# A minibinder meets a DUF3718 protein

Our target is a DUF3718 domain-containing protein from Echinimonadaceae: MNKVCLTVAAATMGMASVATSTAAMDPYVENALVDICLSSQSNRVHTFKTTVASYRIDMQLVANNVVCNGEDIGSFAAEAGADRTANYIRSKQEGYVEVHDIAQKLAVTVPQA

We start from this 63-residue minibinder: STKERLLALRERMQREGSKNWSKERVREFRRLQEEYLREGGDSNDEDFLAFNLFYALAAARAQ

Folding the sequences together gives this model.
Amino acid sequence: MNKVCLTVAAATMGMASVATSTAAMDPYVENALVDICLSSQSNRVHTFKTTVASYRIDMQLVANNVVCNGEDIGSFAAEAGADRTANYIRSKQEGYVEVHDIAQKLAVTVPQA
Amino acid sequence: STKERLLALRERMQREGSKNWSKERVREFRRLQEEYLREGGDSNDEDFLAFNLFYALAAARAQ
Repeated sequence: MNKVCLTVAAATMGMASVATSTAAMDPYVENALVDICLSSQSNRVHTFKTTVASYRIDMQLVANNVVCNGEDIGSFAAEAGADRTANYIRSKQEGYVEVHDIAQKLAVTVPQA
Repeated sequence: STKERLLALRERMQREGSKNWSKERVREFRRLQEEYLREGGDSNDEDFLAFNLFYALAAARAQ
């Protein structure tokens, strides 16, 4: 009777991704959203726009559907002091009165550098 | 080509506005993504990766 049911946990990059792969989020999508969230803190609107454009999505989808660390991306930028970027994002939000409705949005956790 | 059809469909959806996207439109986009891969398309192609991001946002929006 071998109690060693753990054979290879350490070869993790692919295996951990497979083991934690859910239908919830493609790793590319998650990385793109993190990158977009981070760029929103730059307070440089052109940098933010360039980052979003590099992912081939329009700004309105980002502004309305992305949540960073539990906050709408516009609020996320404002909390970082990136007021110019936050104002730009807010100008792109349809239904701005619903920016706190995050139930049907894509949420990512952004690491602190 | 399937990639060109994906590009055209994304542009059309963006022109229509997200409030007008039906579940059928989003499903059509997903079907084209699957067809691209069946034809031997490169899953690491930058345009295809961008389609994955667009689909994720569109599927979330259309619900």

The site has a hydrophobic middle, formed by target V29, A32, L33, Y55, I57, L61 and L106, with D26, Y28 and R56 around it. The binder lays helix 3 across this surface, while helix 1 and a loop also reach in. Every structure and outcome here comes from computation, and none from measurement. We build each mutant on the best design so far, the reference, and compare the two.

## Along helix 3 and the loop

We begin with R10->Q + L49->I + A50->G. Binder R10 and A50 touch target R56, and L49 rests on target Y28. The prediction: a worse binder. No reliable pose emerges; glycine may loosen the helix, but we cannot separate the substitutions.

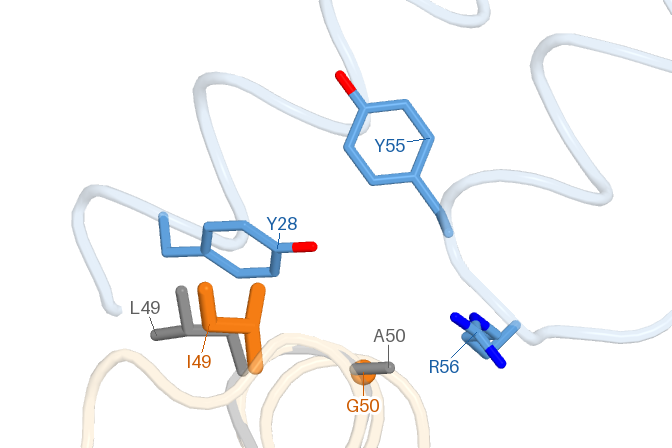
L49->I + A50->G, overlaid on the earlier pose near target Y28, Y55 and R56, with old side chains gray, new ones orange and the target's residues blue. Each close-up shows one of several predicted models, with close polar atoms joined by dashes; some don't hold up in repeat predictions, and the text doesn't count them.

In E46->P + A60->Q, the glutamate has no steady partner and the alanine touches target L106. The mutant is predicted to bind about as before. P46 has no steady partner either, Q60 keeps the alanine's, and binder K19 meets target E94. The starting design remains our reference.

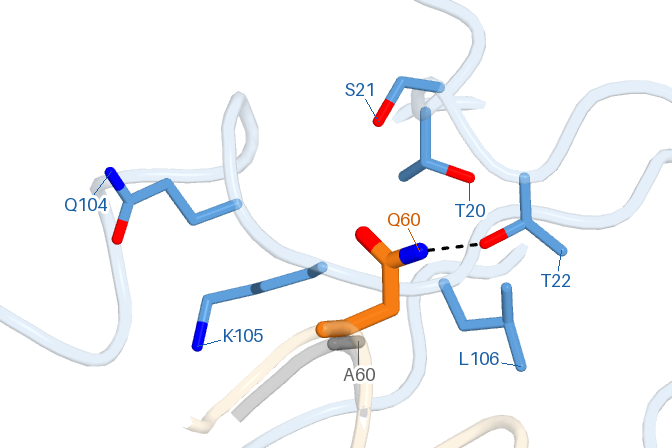
A60->Q beside target Q104, K105 and L106.

Now take W21->Y + R61->N + Q63->I. Binder W21 lies on target L61, while R61 and Q63 only graze target N65 and Q104. Once these substitutions are made, the predicted interaction is greatly strengthened, and this becomes the reference. The pose shifts, giving up binder D47's salt bridge to target R56. Y21 adds a hydrogen bond to target D58, and I63 settles against target Q104. N61 nestles against target L61 and N65, hydrogen-bonding to the latter through side chain and backbone. A short amide may fit here better than arginine, though the credit is shared.

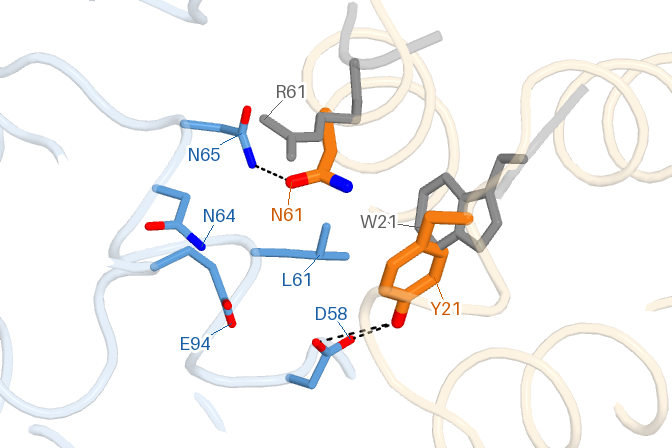
R61->N + W21->Y near target D58, L61 and N65.

With A60->Q + N61->R, we replace neighbors that both contact target N65. In the model, this mutant seems to bind far less strongly than the reference. The pose moves: Q60 reaches the backbone of target Q104, and R61 still hydrogen-bonds to target N65, but the asparagine's backbone bond is gone, as is Y21's bond to target D58. Longer side chains may prevent a close approach.

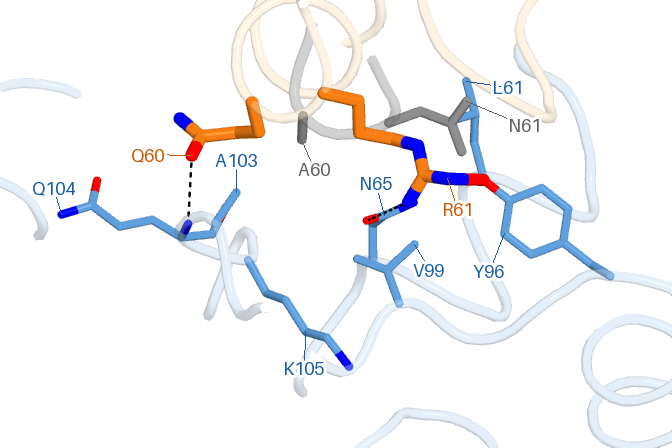
N61->R + A60->Q near target N65, Y96 and Q104.

Consider Y21->D + N52->K, where the old residues hydrogen-bond to target D58 and D26, respectively. For this binder, the pair helps predicted binding, and we carry it forward. D21 makes no lasting contact, K52 forms a salt bridge with target D26, and binder A56 meets target V29. The charge pairing plausibly outweighs what the loop surrenders.

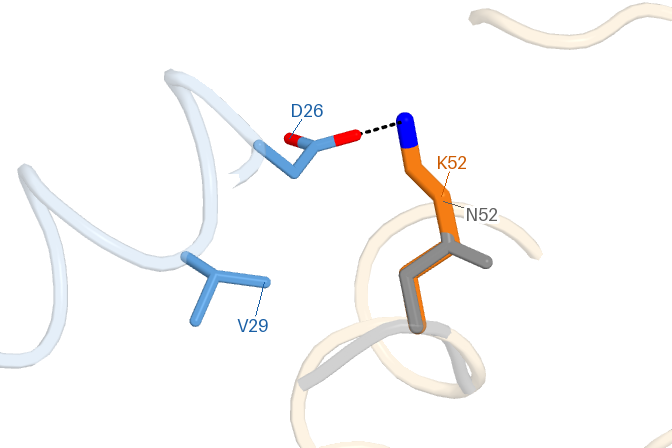
N52->K beside target D26 and V29.

## The binder's C-terminal end

Next comes D21->W + A60->Q + I63->Q. D21 has no steady partner, A60 touches target N65, and I63 touches target Q104. The computed result: a worse binder. W21 reaches target L61 and Q60 adds target L106, but Q63 disengages. Binder N61 also loses its packing against target N65, and binder Q14 its hydrogen bond to the backbone of target R56. Those losses may outweigh the new packing.

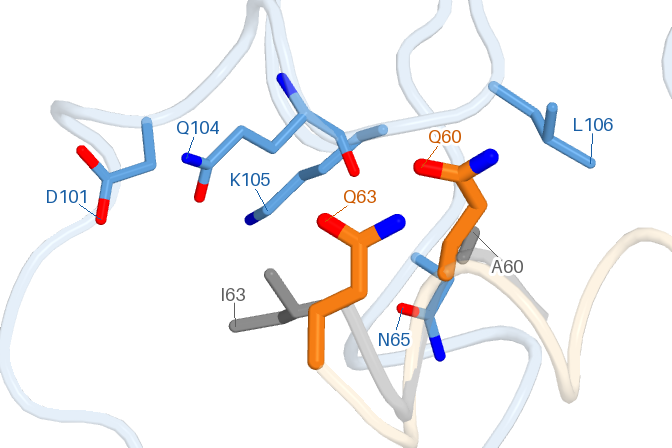
A60->Q + I63->Q near target N65, Q104 and L106.

We return to A60->Q + N61->R on the present reference, where both old residues still contact target N65. The binder is now expected to bind far less readily. Q60 lies on target L106, R61 merely brushes target L61 and N65, and Q14 again loses its bond to the target backbone. Arginine appears unable to reproduce the asparagine's fit.

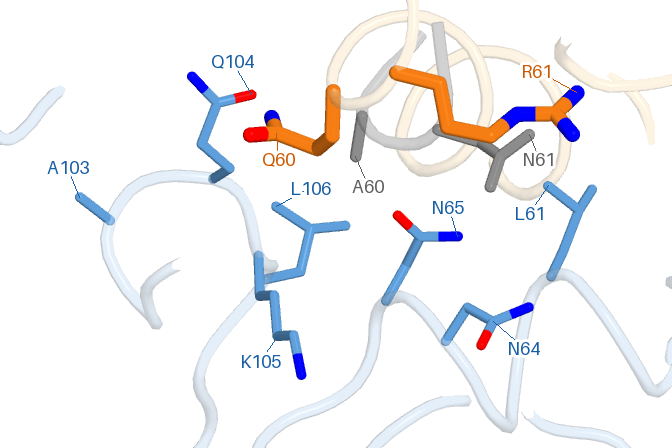
N61->R + A60->Q near target L61, N65 and L106.

A60->Q + N61->R + I63->Q changes that same pair, plus the isoleucine against target Q104. Once they are made, the modelled interaction is undermined, though less severely. Q60 hydrogen-bonds to the backbone of target Q104 and lies along Q104, K105 and L106. R61 touches only target L61, Q63 skims target Q104, and Q14's bond is again lost. Changing position 63 may let Q60 compensate in part.

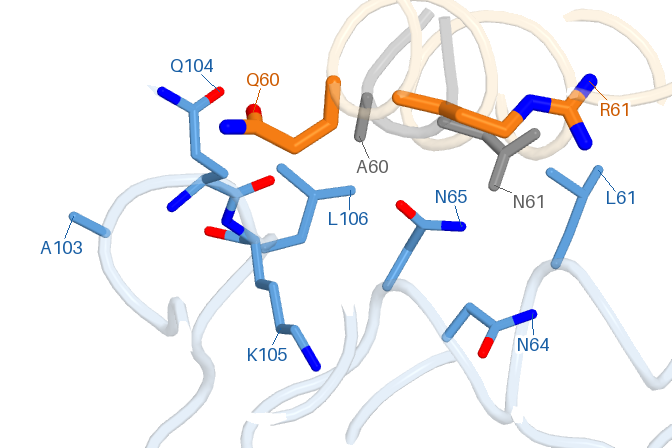
A60->Q + N61->R near target L61, Q104, K105 and L106.

## Around target Y28, R56 and I57

In R10->Y + A50->L + F54->L, R10 sits near the like charge of target R56, A50 grazes target Y28 and Y55, and F54 covers target L61. This mutant seems, by prediction, to bind far less strongly than the reference. With no dependable pose, contacts cannot tell us why.

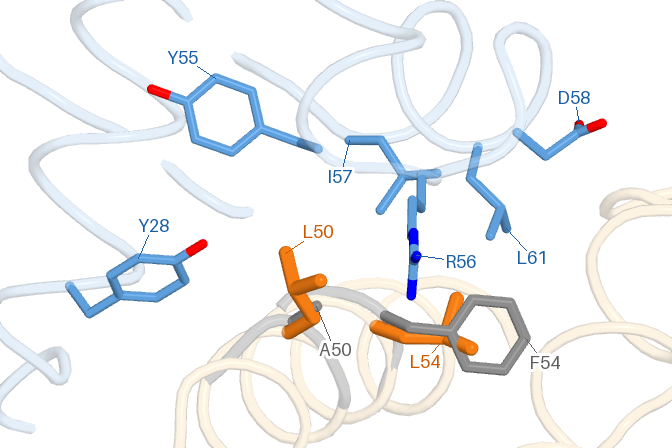
A50->L + F54->L near target Y28, Y55 and L61.

L49->H + A50->R changes the leucine on target Y28 and that same lightly engaged alanine. For this binder, the pair helps computed binding, giving us a new reference. H49 stays on target Y28, while R50 stretches along target Y55 and R56 and hydrogen-bonds to the backbone of target S54. Elsewhere, binder E46 gains a hydrogen bond to target Y28, and binder R10 and S18 meet target R56 and L61, although binder A56 leaves target V29. The new arginine's reach may repay the cost of approaching another positive charge.

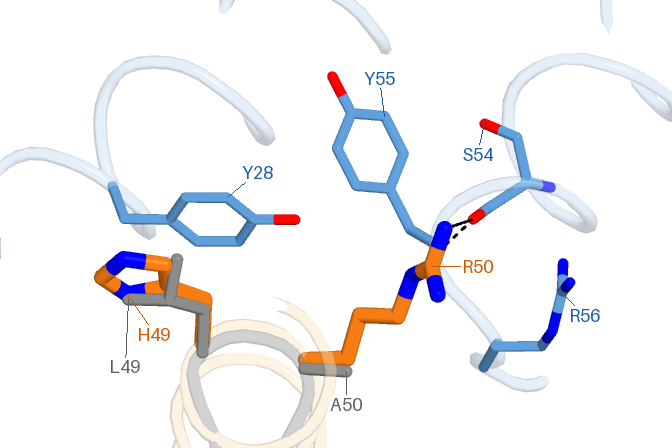
A50->R + L49->H near target Y28, S54, Y55 and R56.

For K19->Q + L57->V, the lysine touches target E94 and the leucine sits among target I57, L61 and L106. The prediction: a far worse binder. It has no trustworthy pose. Valine may be too short for that patch, although the lost charge could also matter.

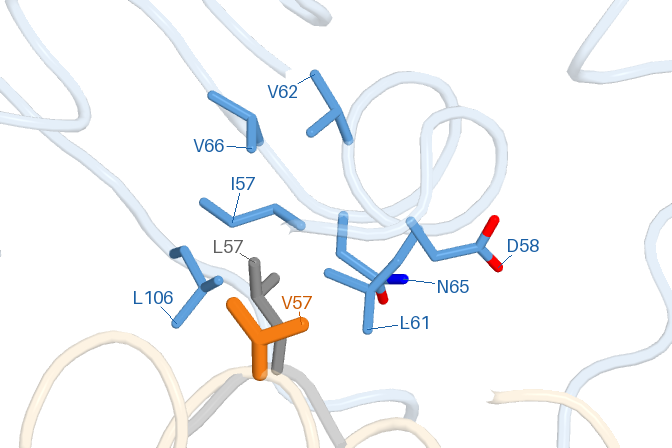
L57->V among target I57, L61 and L106.

R10->W + D21->E replaces an arginine lying against target R56 and an aspartate that hardly reaches target L61. The binder is now predicted to bind far less readily. W10 keeps the arginine's partner and E21 finds no steady one, but binder Q14 loses its hold on target D58. Perhaps the bulky ring disturbs this glutamine, one helical turn away.

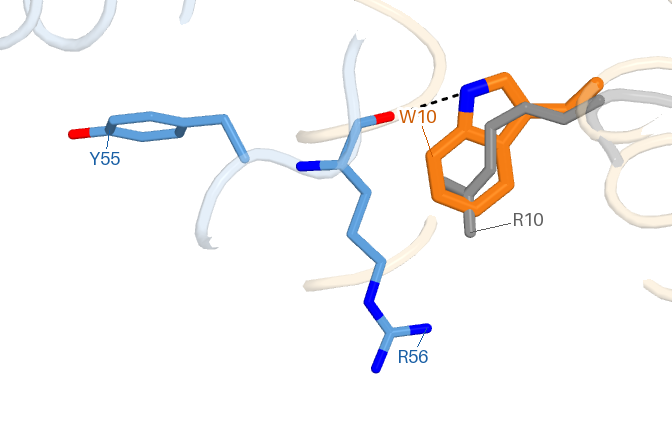
W10, from R10->W, beside target Y55 and R56.

Now look at R10->K + H49->V + R50->S. R10 contacts target R56, H49 target Y28, and R50 the target stretch from S54 to R56. With these made, the predicted interaction is badly undermined. No clear pose remains, and we can only suspect that the shorter side chains fail to span the gap.

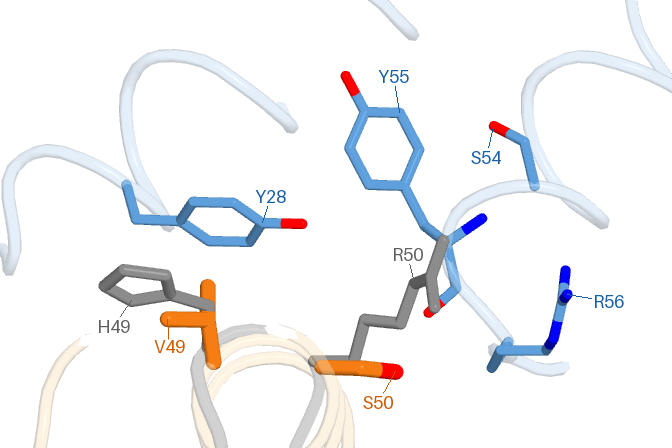
R50->S + H49->V, overlaid on the earlier pose near target Y28, S54, Y55 and R56.

R10->L + E46->L replaces the arginine on target R56 and the glutamate hydrogen-bonded to target Y28. In the model, this mutant appears to bind much less strongly than the reference. Its placement is uncertain; leucine cannot supply the glutamate's hydrogen bond, which may contribute.

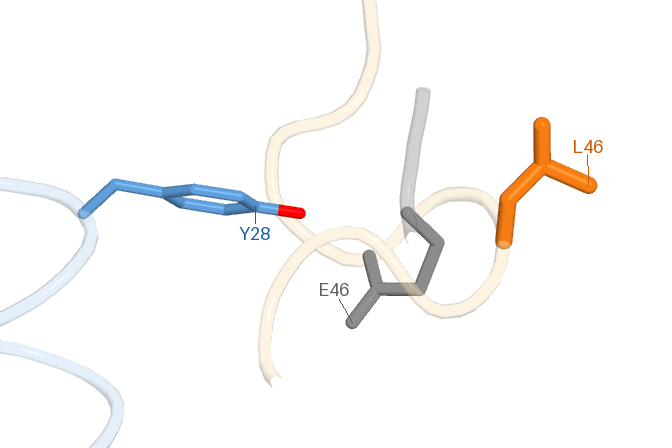
E46->L beside target Y28.

With R50->V + K52->N, we exchange the arginine along target Y55 and R56 and the lysine paired with target D26. For this binder, the pair greatly hinders predicted binding. There is no convincing pose. An earlier reference managed with N52 and a small A50, so valine's poor fit to helices may add to the loss of contacts.

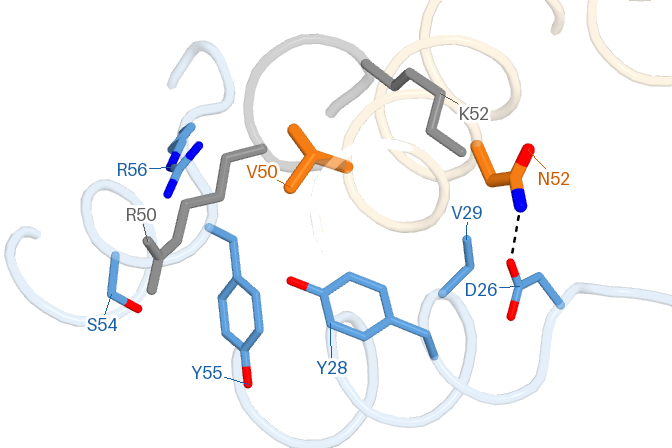
R50->V + K52->N near target D26, S54, Y55 and R56.

## Target D58 and the hydrophobic middle

In Q14->E + A60->Q, binder Q14 hydrogen-bonds to target D58 and the backbone of target R56, and A60 touches target N65. The modelled result: a worse binder. Q60 adds target L106, but E14 loses the glutamine's bonds and puts a negative charge beside target D58. Repulsion is a likely contributor.

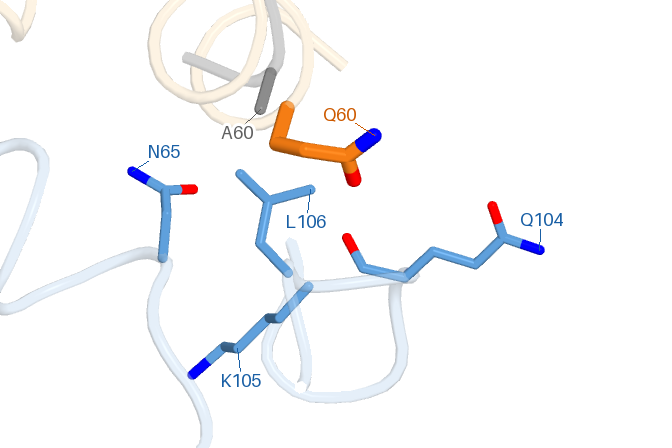
A60->Q near target N65 and L106.

Take E46->Y + L53->K + N61->D. E46 bonds to target Y28, N61 bonds to target N65, and L53 nests among target V29, A32, L33, Y55 and I57. The binder is now expected to bind far less readily. No reliable pose is found. Burying lysine in a hydrophobic pocket is probably costly, though this mutant does not isolate it.

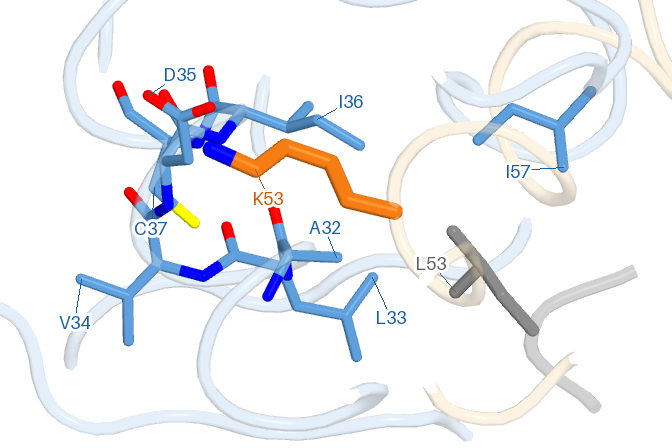
L53->K, overlaid on the earlier pose near target A32, L33 and I57.

In D21->Y + R50->Y + N61->H, D21 grazes target L61, while R50 and N61 hydrogen-bond to target S54 and N65. Once these are made, the computed interaction is severely undermined. Y21 bonds to target D58 as binder Q14 loses that bond. Y50 covers target Y28, Y55 and R56 without bonding to S54, and H61 keeps only the side-chain bond to target N65. Binder R10's packing and E46's hydrogen bond also disappear. The rings seem to pack at the expense of the polar network.

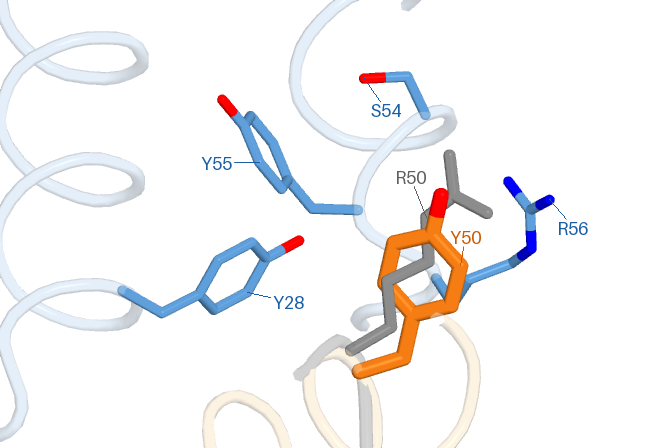
R50->Y near target Y28, S54, Y55 and R56.

Q14->S + L57->S shortens the glutamine bridging target R56 and D58 and the leucine among target I57, L61 and L106. It seems, by prediction, that this mutant binds far less strongly than the reference. The pose is unresolved, but serine, like valine earlier, probably underfills the hydrophobic patch.

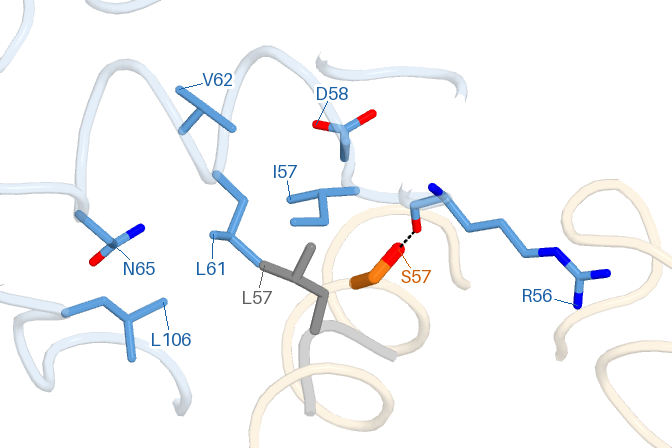
L57->S among target I57, L61 and L106.

## What this target wants

Our best design is the reference established by L49->H + A50->R: STKERLLALRERMQREGSKNDSKERVREFRRLQEEYLREGGDSNDEDFHRFKLFYALAAANAI

It carries W21->D + L49->H + A50->R + N52->K + R61->N + Q63->I, and is predicted to bind far better than the start, with a confidently modelled interface.

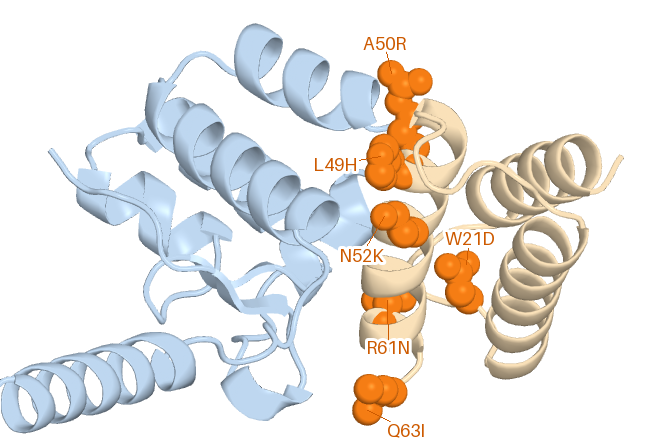
The whole final complex, with the target pale blue, the binder pale orange and side chains that differ from the start as orange spheres.

The predictions favor a hydrophobic center on helix 3, with binder L53, F54 and L57 covering the surface around target V29, I57 and L61. Around it they favor polar side chains of suitable reach: lysine at 52 for target D26, arginine at 50 for the backbone of target S54, a compact asparagine at 61 for target N65, and a neutral glutamine at 14 for target R56 and D58. Binder E46 and H49 attend to target Y28, and R10 to target R56, while position 21 needs no aromatic ring.

They disfavor mutants that shrink or charge the central leucines, replace R10, put an acid at 14, or enlarge positions 60 and 61 together. Because the substitutions come in groups, we should hold each of these preferences as an inference.